An antibody Fv against a RelE/ParE family toxin

A phenylalanine in a target loop, with two arginines just beyond it, marks this site on a type II toxin-antitoxin system RelE/ParE family toxin from Sphingomonadaceae. All structures and binding outcomes here are computed, not measured.

Target: MKLEFAAEAEADLEAIAAFIARDSLQQALRFIAELREACESLTTFPRRFPVAHQDKRGEVRKALYGNYLIFFKIEEETIYVIHILHGATDYEVRFPAP

Starting design: VH: EVQLQESGPSLVKPSQTLSLTCSVTGDSVRFGVWSWIRKFPGNKLEYMGYIDFSGSITYHPSLKSRISITRDTSKNQYYLQLNSVTTEDTATYYCARGLLEYWGQGTSVTVSS VL: DIVLTQSPATLSVTPGDSVSLSCRASQSIESFLHWYQQKSHESPRLLIKYASTLESGIPSRFSGSGSGTDFTLSINSVETEDFGMYFCQQNYETHATFGGGTKLEIK

Backbone model:
Amino acid sequence: MKLEFAAEAEADLEAIAAFIARDSLQQALRFIAELREACESLTTFPRRFPVAHQDKRGEVRKALYGNYLIFFKIEEETIYVIHILHGATDYEVRFPAP
Amino acid sequence: EVQLQESGPSLVKPSQTLSLTCSVTGDSVRFGVWSWIRKFPGNKLEYMGYIDFSGSITYHPSLKSRISITRDTSKNQYYLQLNSVTTEDTATYYCARGLLEYWGQGTSVTVSS
Amino acid sequence: DIVLTQSPATLSVTPGDSVSLSCRASQSIESFLHWYQQKSHESPRLLIKYASTLESGIPSRFSGSGSGTDFTLSINSVETEDFGMYFCQQNYETHATFGGGTKLEIK
């Protein structure tokens, strides 16, 4: 199963890295690596995660890592990560990402 | 290199609790999917359950009343507890990671009076 | 429960033969089907993931095909080290199940 990141998810990762890097570049790099590793783990039982939203193209699921939610879709043999947002974010207004 | 090693008793009496430890090196149990599988006499495999990076736990429906899978990220270990064992629980027990691309060597457990 | 049915239960062959092993699911599992080999006194080894993707380090004589409910593991020109048990496993929903296994043995 293939893992892909939408442009918006890559931008989310960069924003998270930039936020943490204000205090520590080392911590930012470590946490981004952790988030990417959590995303890799989505491919094993992707349907174990609850549906967070329904958009025009199908179901968007969410997985929790730390204080962040990983939003993704399952399309054939591909996991598409579409957003990675802080859990306090009002994420309902941000879906879907084209 | 990821390595998994099972440890625990090789003999357990009926009605007791079987407790096994999987020690992991080369990777963190914080990430991925960490599973317990057993192989019965007669070469039948059973996927017992898993714990994942989010702390979610899923058990085989036939075991859900007796099984517990937990982890300790500070020791880089995860655990199987199987309550109220019978001779039918005699098997080789494996820990495994992910799509089961990494397996421990297995530990033989006999349930006998 | 998604039931995986493997056939045949035993397959007796001579080294050099080409063989196919069947796994059938009780409902569609798309391509969420994986193949494992277990030789005597060894831990299982992942061969094929997601129906058709060869795991790194596995010889190219192994291949997988199928989707939905019908899946096949093929071994082109069986070698002596290939004898043993073969299992299919699905991870489509929230918990996994294994097939009953196929024993590949020397004729």

Numbering runs sequentially along each chain. The binder's residues are labelled heavy-chain or light-chain. Each step is compared with the best design so far, and only improvements carry forward.

Step 1. Problem: Is it correct that heavy-chain F53K outperforms the starting design? Solution: Incorrect; it is predicted to underperform badly. The CDR-H2 phenylalanine rests against target A38, S41, L42 and F49, whereas the lysine variant cannot be placed reliably. This mostly nonpolar patch probably accommodates a charge poorly.

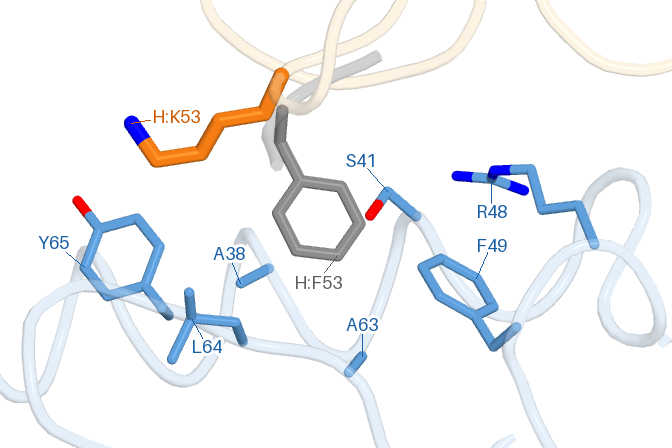
Heavy-chain F53K near target A38, S41 and F49, with the old side chain gray, the new one orange and target residues blue. Throughout, dashed lines are the polar contacts of just the one model drawn; some don't hold up in repeat predictions, and the text doesn't count them.

Step 2. Problem: Suppose light-chain N91D+H95S were present. Would binding be poorer? Solution: No, it is predicted to be about as good. In CDR-L3, light-chain 91 still lies against target F45 and light-chain 95 still only grazes it. Neighbouring contacts shift without net benefit.

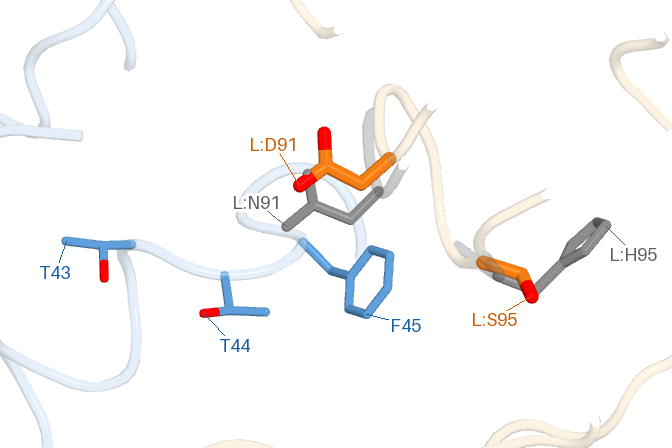
Light-chain N91D+H95S beside target T44 and F45.

Step 3. Problem: What is the net effect of light-chain F32W? Solution: No net effect is predicted. Either CDR-L1 ring covers target M1 and P46, so the larger one fits but finds no new partner.

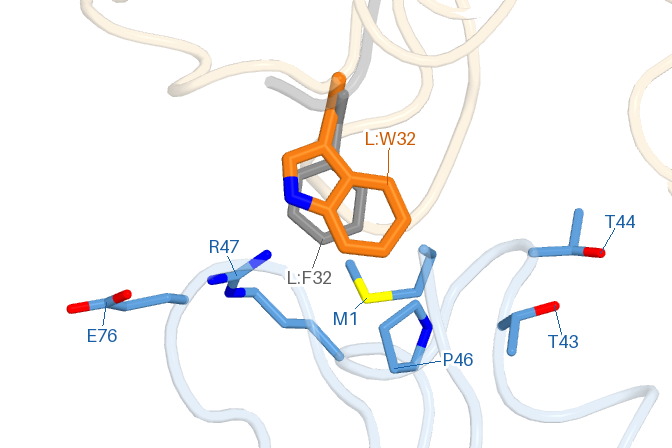
Light-chain F32W beside target M1, P46 and R47.

Step 4. Problem: After heavy-chain F53N+G98Q and light-chain S31R, is binding more or less avid? Solution: Less avid, the prediction suggests. The small, polar asparagine only brushes the patch that phenylalanine covered, and the CDR-H3 glutamine, like glycine, scarcely reaches target T44. The arginine turns a hydrogen bond with target E77 into a salt bridge. Losing the ring may outweigh that, though no mutation is isolated.

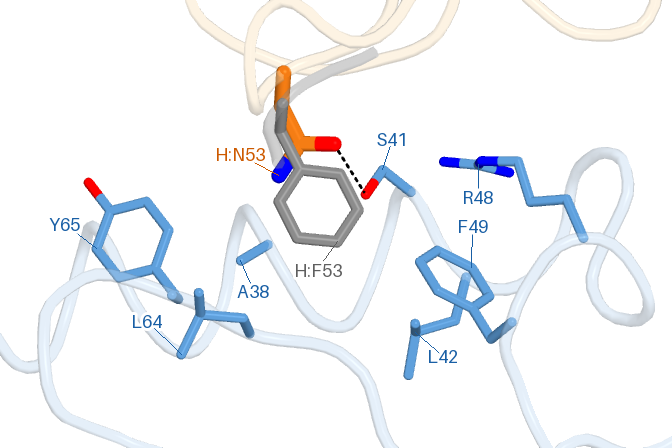
Heavy-chain F53N near target A38, S41, L42 and F49.

Step 5. Problem: Light-chain T94V: keep, cut, or indifferent? Solution: Indifferent; predicted binding is flat. Threonine skims target F45, R47 and R48, while the similarly sized, nonpolar valine settles against R48. That contact apparently adds little.

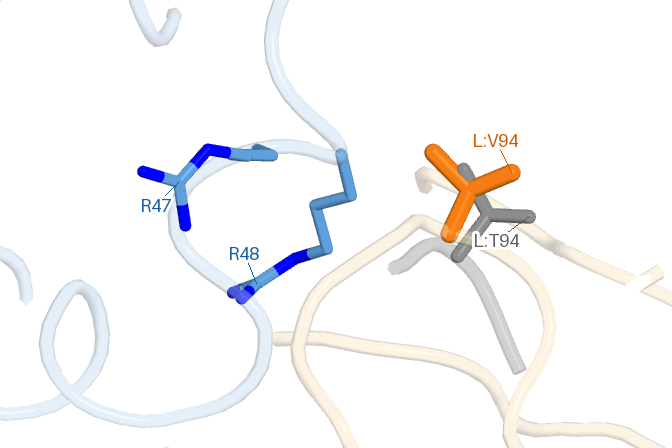
Light-chain T94V beside target R47 and R48.

Step 6. Problem: Is it correct that heavy-chain S54R outperforms the best design so far? Solution: Correct; it is predicted to bind better and carries forward. Serine hardly reaches target F49 and L64, but arginine lies against F49, and heavy-chain F53 now also meets target Y65. The long side chain's packing seems to outweigh any repulsion from nearby target R48.

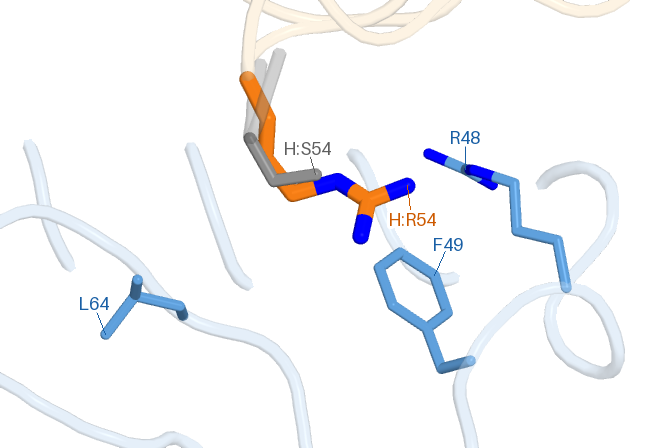
Heavy-chain S54R near target R48, F49 and L64.

Step 7. Problem: Suppose heavy-chain F53I+R54S were present. Would binding be poorer? Solution: Yes, far poorer in the prediction. Isoleucine keeps target A38 and Y65 but loses S41, L42 and F49, and serine gives up F49 too. The backbone hydrogen bond from heavy-chain G32 to target S41 disappears. Besides undoing the previous gain, this suggests that a branched hydrocarbon cannot replace the flat ring.

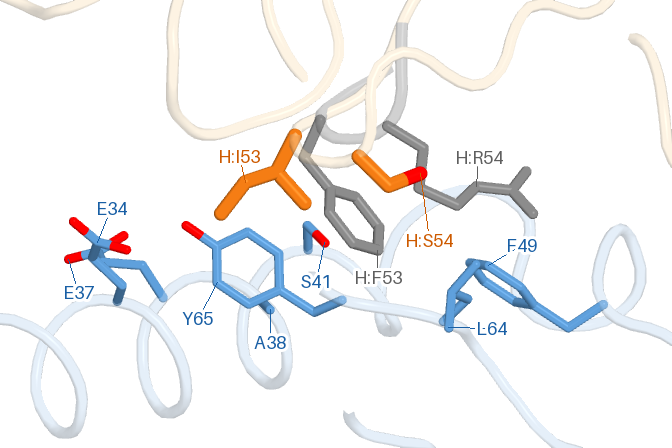
Heavy-chain F53I+R54S near target A38, S41, F49 and Y65.

Step 8. Problem: What is the net effect of heavy-chain G98H with light-chain Y50F? Solution: None is predicted. Histidine stays as marginal to target T44 as glycine. The CDR-L2 ring still contacts target M1 and E77, so its hydroxyl looks dispensable.

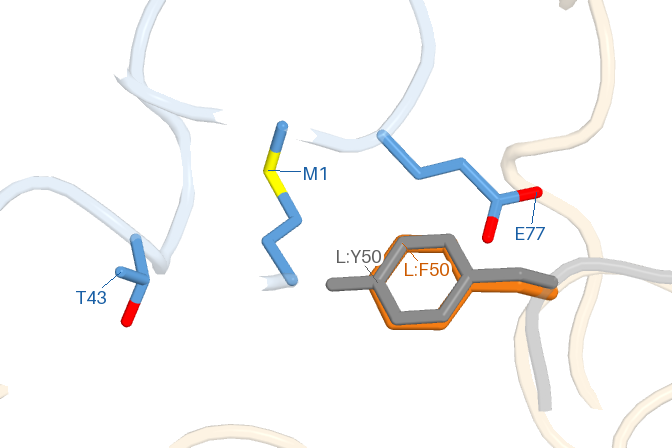
Light-chain Y50F beside target M1, T43 and E77.

Step 9. Problem: After heavy-chain R30Q, is binding more or less avid? Solution: Apparently neither; computed binding looks unchanged. This CDR-H1 position loses its salt bridge to target E34 but retains a hydrogen bond to target Y65. The charge pair probably contributes little.

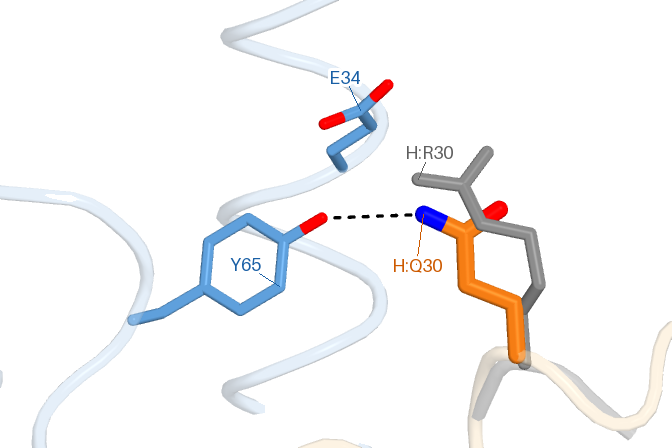
Heavy-chain R30Q beside target E34 and Y65.

Step 10. Problem: Heavy-chain F31T+F53L with light-chain Y92N: keep, cut, or indifferent? Solution: Cut; predicted binding worsens sharply. Threonine gains a hydrogen bond to target E37 but loses E34. Leucine loses target S41 and L42, and the heavy-chain G32 hydrogen bond goes too. Asparagine trades packing on target R47 for a hydrogen bond. New polar contacts seem not to repay the removal of three rings, whose separate costs are unknown.

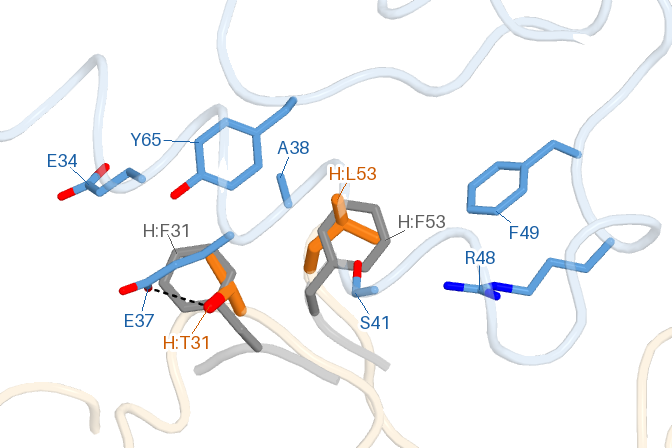
Heavy-chain F31T+F53L near target E34, E37, A38 and F49.

Step 11. Problem: Is it correct that heavy-chain D52W outperforms the best design so far? Solution: Incorrect; it is predicted to fall far behind. The CDR-H2 aspartate forms a salt bridge with target R48, while the tryptophan variant has no trustworthy pose. Lost charge pairing, added bulk or both could be responsible.

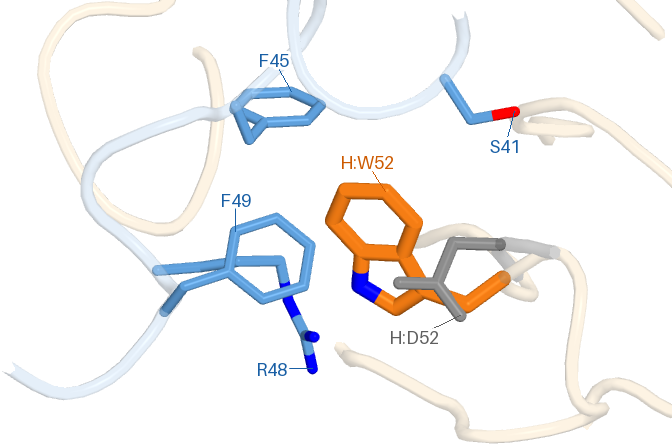
Heavy-chain D52W near target F45, R48 and F49.

Step 12. Problem: Suppose heavy-chain G98L were present. Would binding be poorer? Solution: Yes, it is predicted to be much poorer. Leucine presses on target T44 and F45, where glycine merely skirts T44, so the contacts do not explain the loss. Crowding is possible, but histidine was tolerated in step 8, so size alone is unlikely to be the cause.

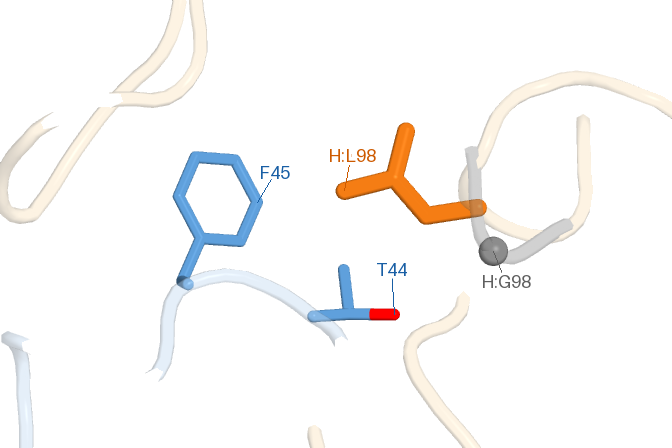
Heavy-chain G98L beside target T44 and F45.

Step 13. Problem: What is the net effect of light-chain F32W+H95T? Solution: A predicted net gain, and both mutations stay. Tryptophan covers target M1 and P46, where phenylalanine now reaches only M1. Threonine, like histidine, just grazes target F45, and light-chain Y92 gains a backbone hydrogen bond to target R47. Tryptophan alone was neutral in step 3, so the benefit may depend on the threonine or the changed background.

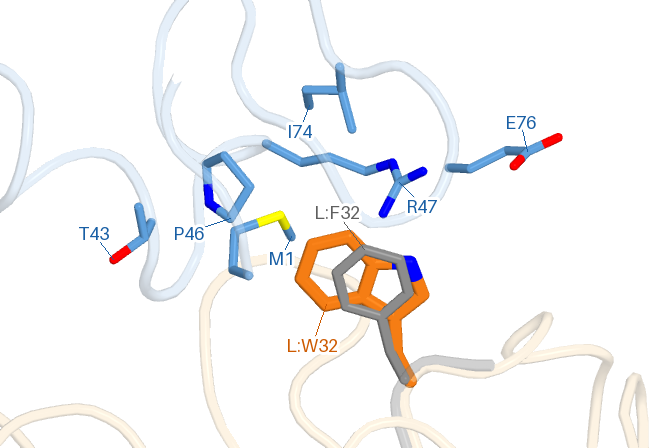
Light-chain F32W near target M1, P46 and R47.

Step 14. Problem: After heavy-chain F31Q+R54H, is binding more or less avid? Solution: Far less avid, by prediction. Glutamine retains target E37 and hydrogen-bonds to Y65, but loses the ring's contacts with E34 and A38. Histidine misses target F49, and heavy-chain F53 slips off target L42. Reduced packing at either mutated position could account for the drop.

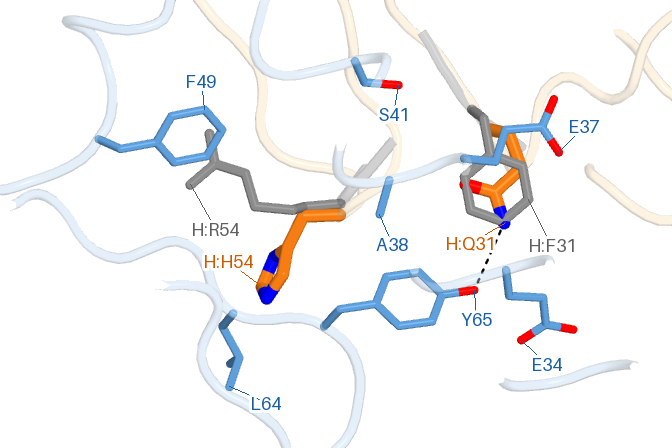
Heavy-chain F31Q+R54H near target E34, E37, F49 and Y65.

Step 15. Problem: Heavy-chain Y50A with light-chain Y50N+Y92S: keep, cut, or indifferent? Solution: Cut; predicted binding falls steeply. Alanine abandons target F45 and R48, asparagine hardly reaches target M1 and E77, and serine loses the packing and backbone hydrogen bond at target R47. The small replacements probably leave too much surface uncovered, though no single tyrosine can be blamed.

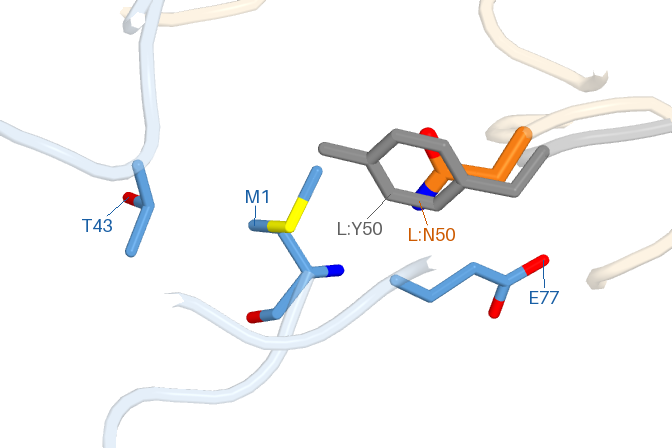
Light-chain Y50N beside target M1, T43 and E77.

Step 16. Problem: Is it correct that heavy-chain I57T with light-chain N91D+T94S outperforms the best design so far? Solution: Correct; predicted binding improves, and all three are kept. Heavy-chain 57 makes no lasting target contact either way, light-chain 91 stays against target F45, and light-chain 94 stays against target R48. Light-chain Y92 even loses its backbone hydrogen bond. These contacts leave the gain unexplained.

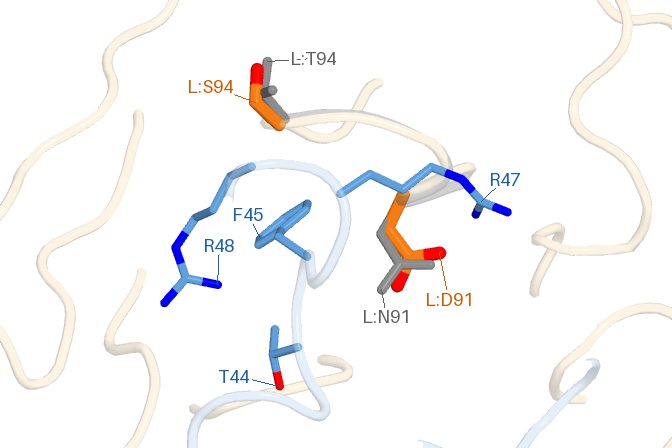
Light-chain N91D+T94S near target F45, R47 and R48.

Step 17. Problem: Suppose heavy-chain Y50R+F53V were present. Would binding be poorer? Solution: Yes, far poorer in the prediction, with no dependable pose. The tyrosine covered target F45 and R48, and the phenylalanine spanned target A38, S41, L42, F49 and Y65. Arginine may repel target R48, and valine is probably too small for its patch.

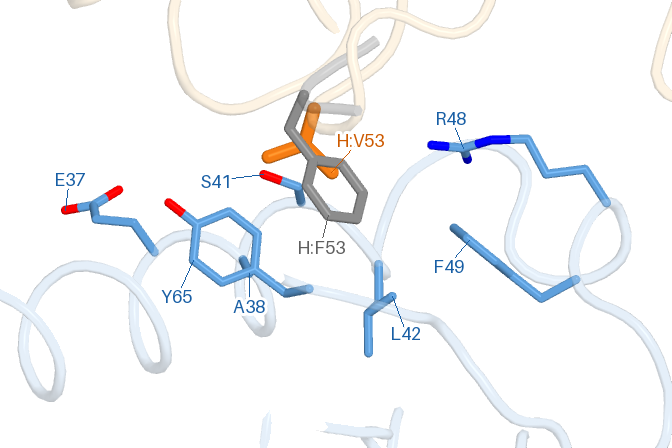
Heavy-chain F53V, laid onto the earlier design's pose, near target A38, S41, L42, F49 and Y65.

The best design overall comes from step 16 and carries heavy-chain S54R+I57T and light-chain F32W+N91D+T94S+H95T. It is predicted to bind far better than the start, with a confidently modelled interface.

Final design: VH: EVQLQESGPSLVKPSQTLSLTCSVTGDSVRFGVWSWIRKFPGNKLEYMGYIDFRGSTTYHPSLKSRISITRDTSKNQYYLQLNSVTTEDTATYYCARGLLEYWGQGTSVTVSS VL: DIVLTQSPATLSVTPGDSVSLSCRASQSIESWLHWYQQKSHESPRLLIKYASTLESGIPSRFSGSGSGTDFTLSINSVETEDFGMYFCQQDYESTATFGGGTKLEIK

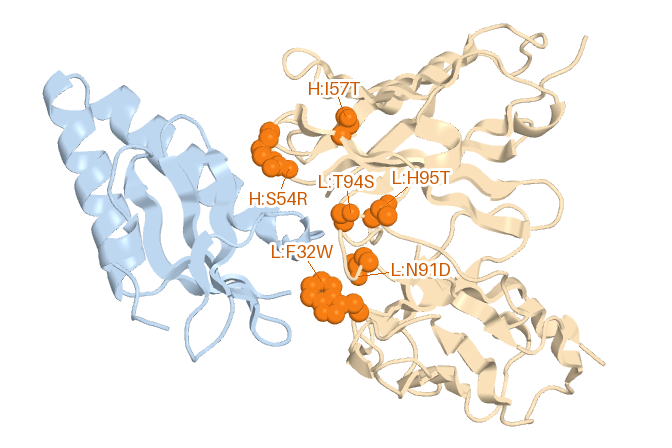
The final complex, with the target pale blue, the binder pale orange and side chains that differ from the start as orange spheres.

What does this target want? The predictions favor phenylalanine at heavy-chain 53, over target A38, S41, L42, F49 and Y65; every variant replacing it fares worse, though only lysine is tried alone. Beside it, they favor aspartate at heavy-chain 52 to pair with target R48, and arginine at heavy-chain 54 to reach target F49.

They also favor aromatic coverage, on evidence from combined mutations: heavy-chain F31 over target E34, E37, A38 and Y65, heavy-chain Y50 over target F45 and R48, light-chain W32 and Y50 around target M1, and light-chain Y92 against target R47. Small polar residues at light-chain 91, 94 and 95 accompany the gains without individual credit. The heavy-chain R30 salt bridge and the light-chain Y50 hydroxyl appear optional.

The predictions disfavor trading these rings for smaller or charged side chains, even when new hydrogen bonds form, and placing tryptophan at heavy-chain 52 or leucine at heavy-chain 98.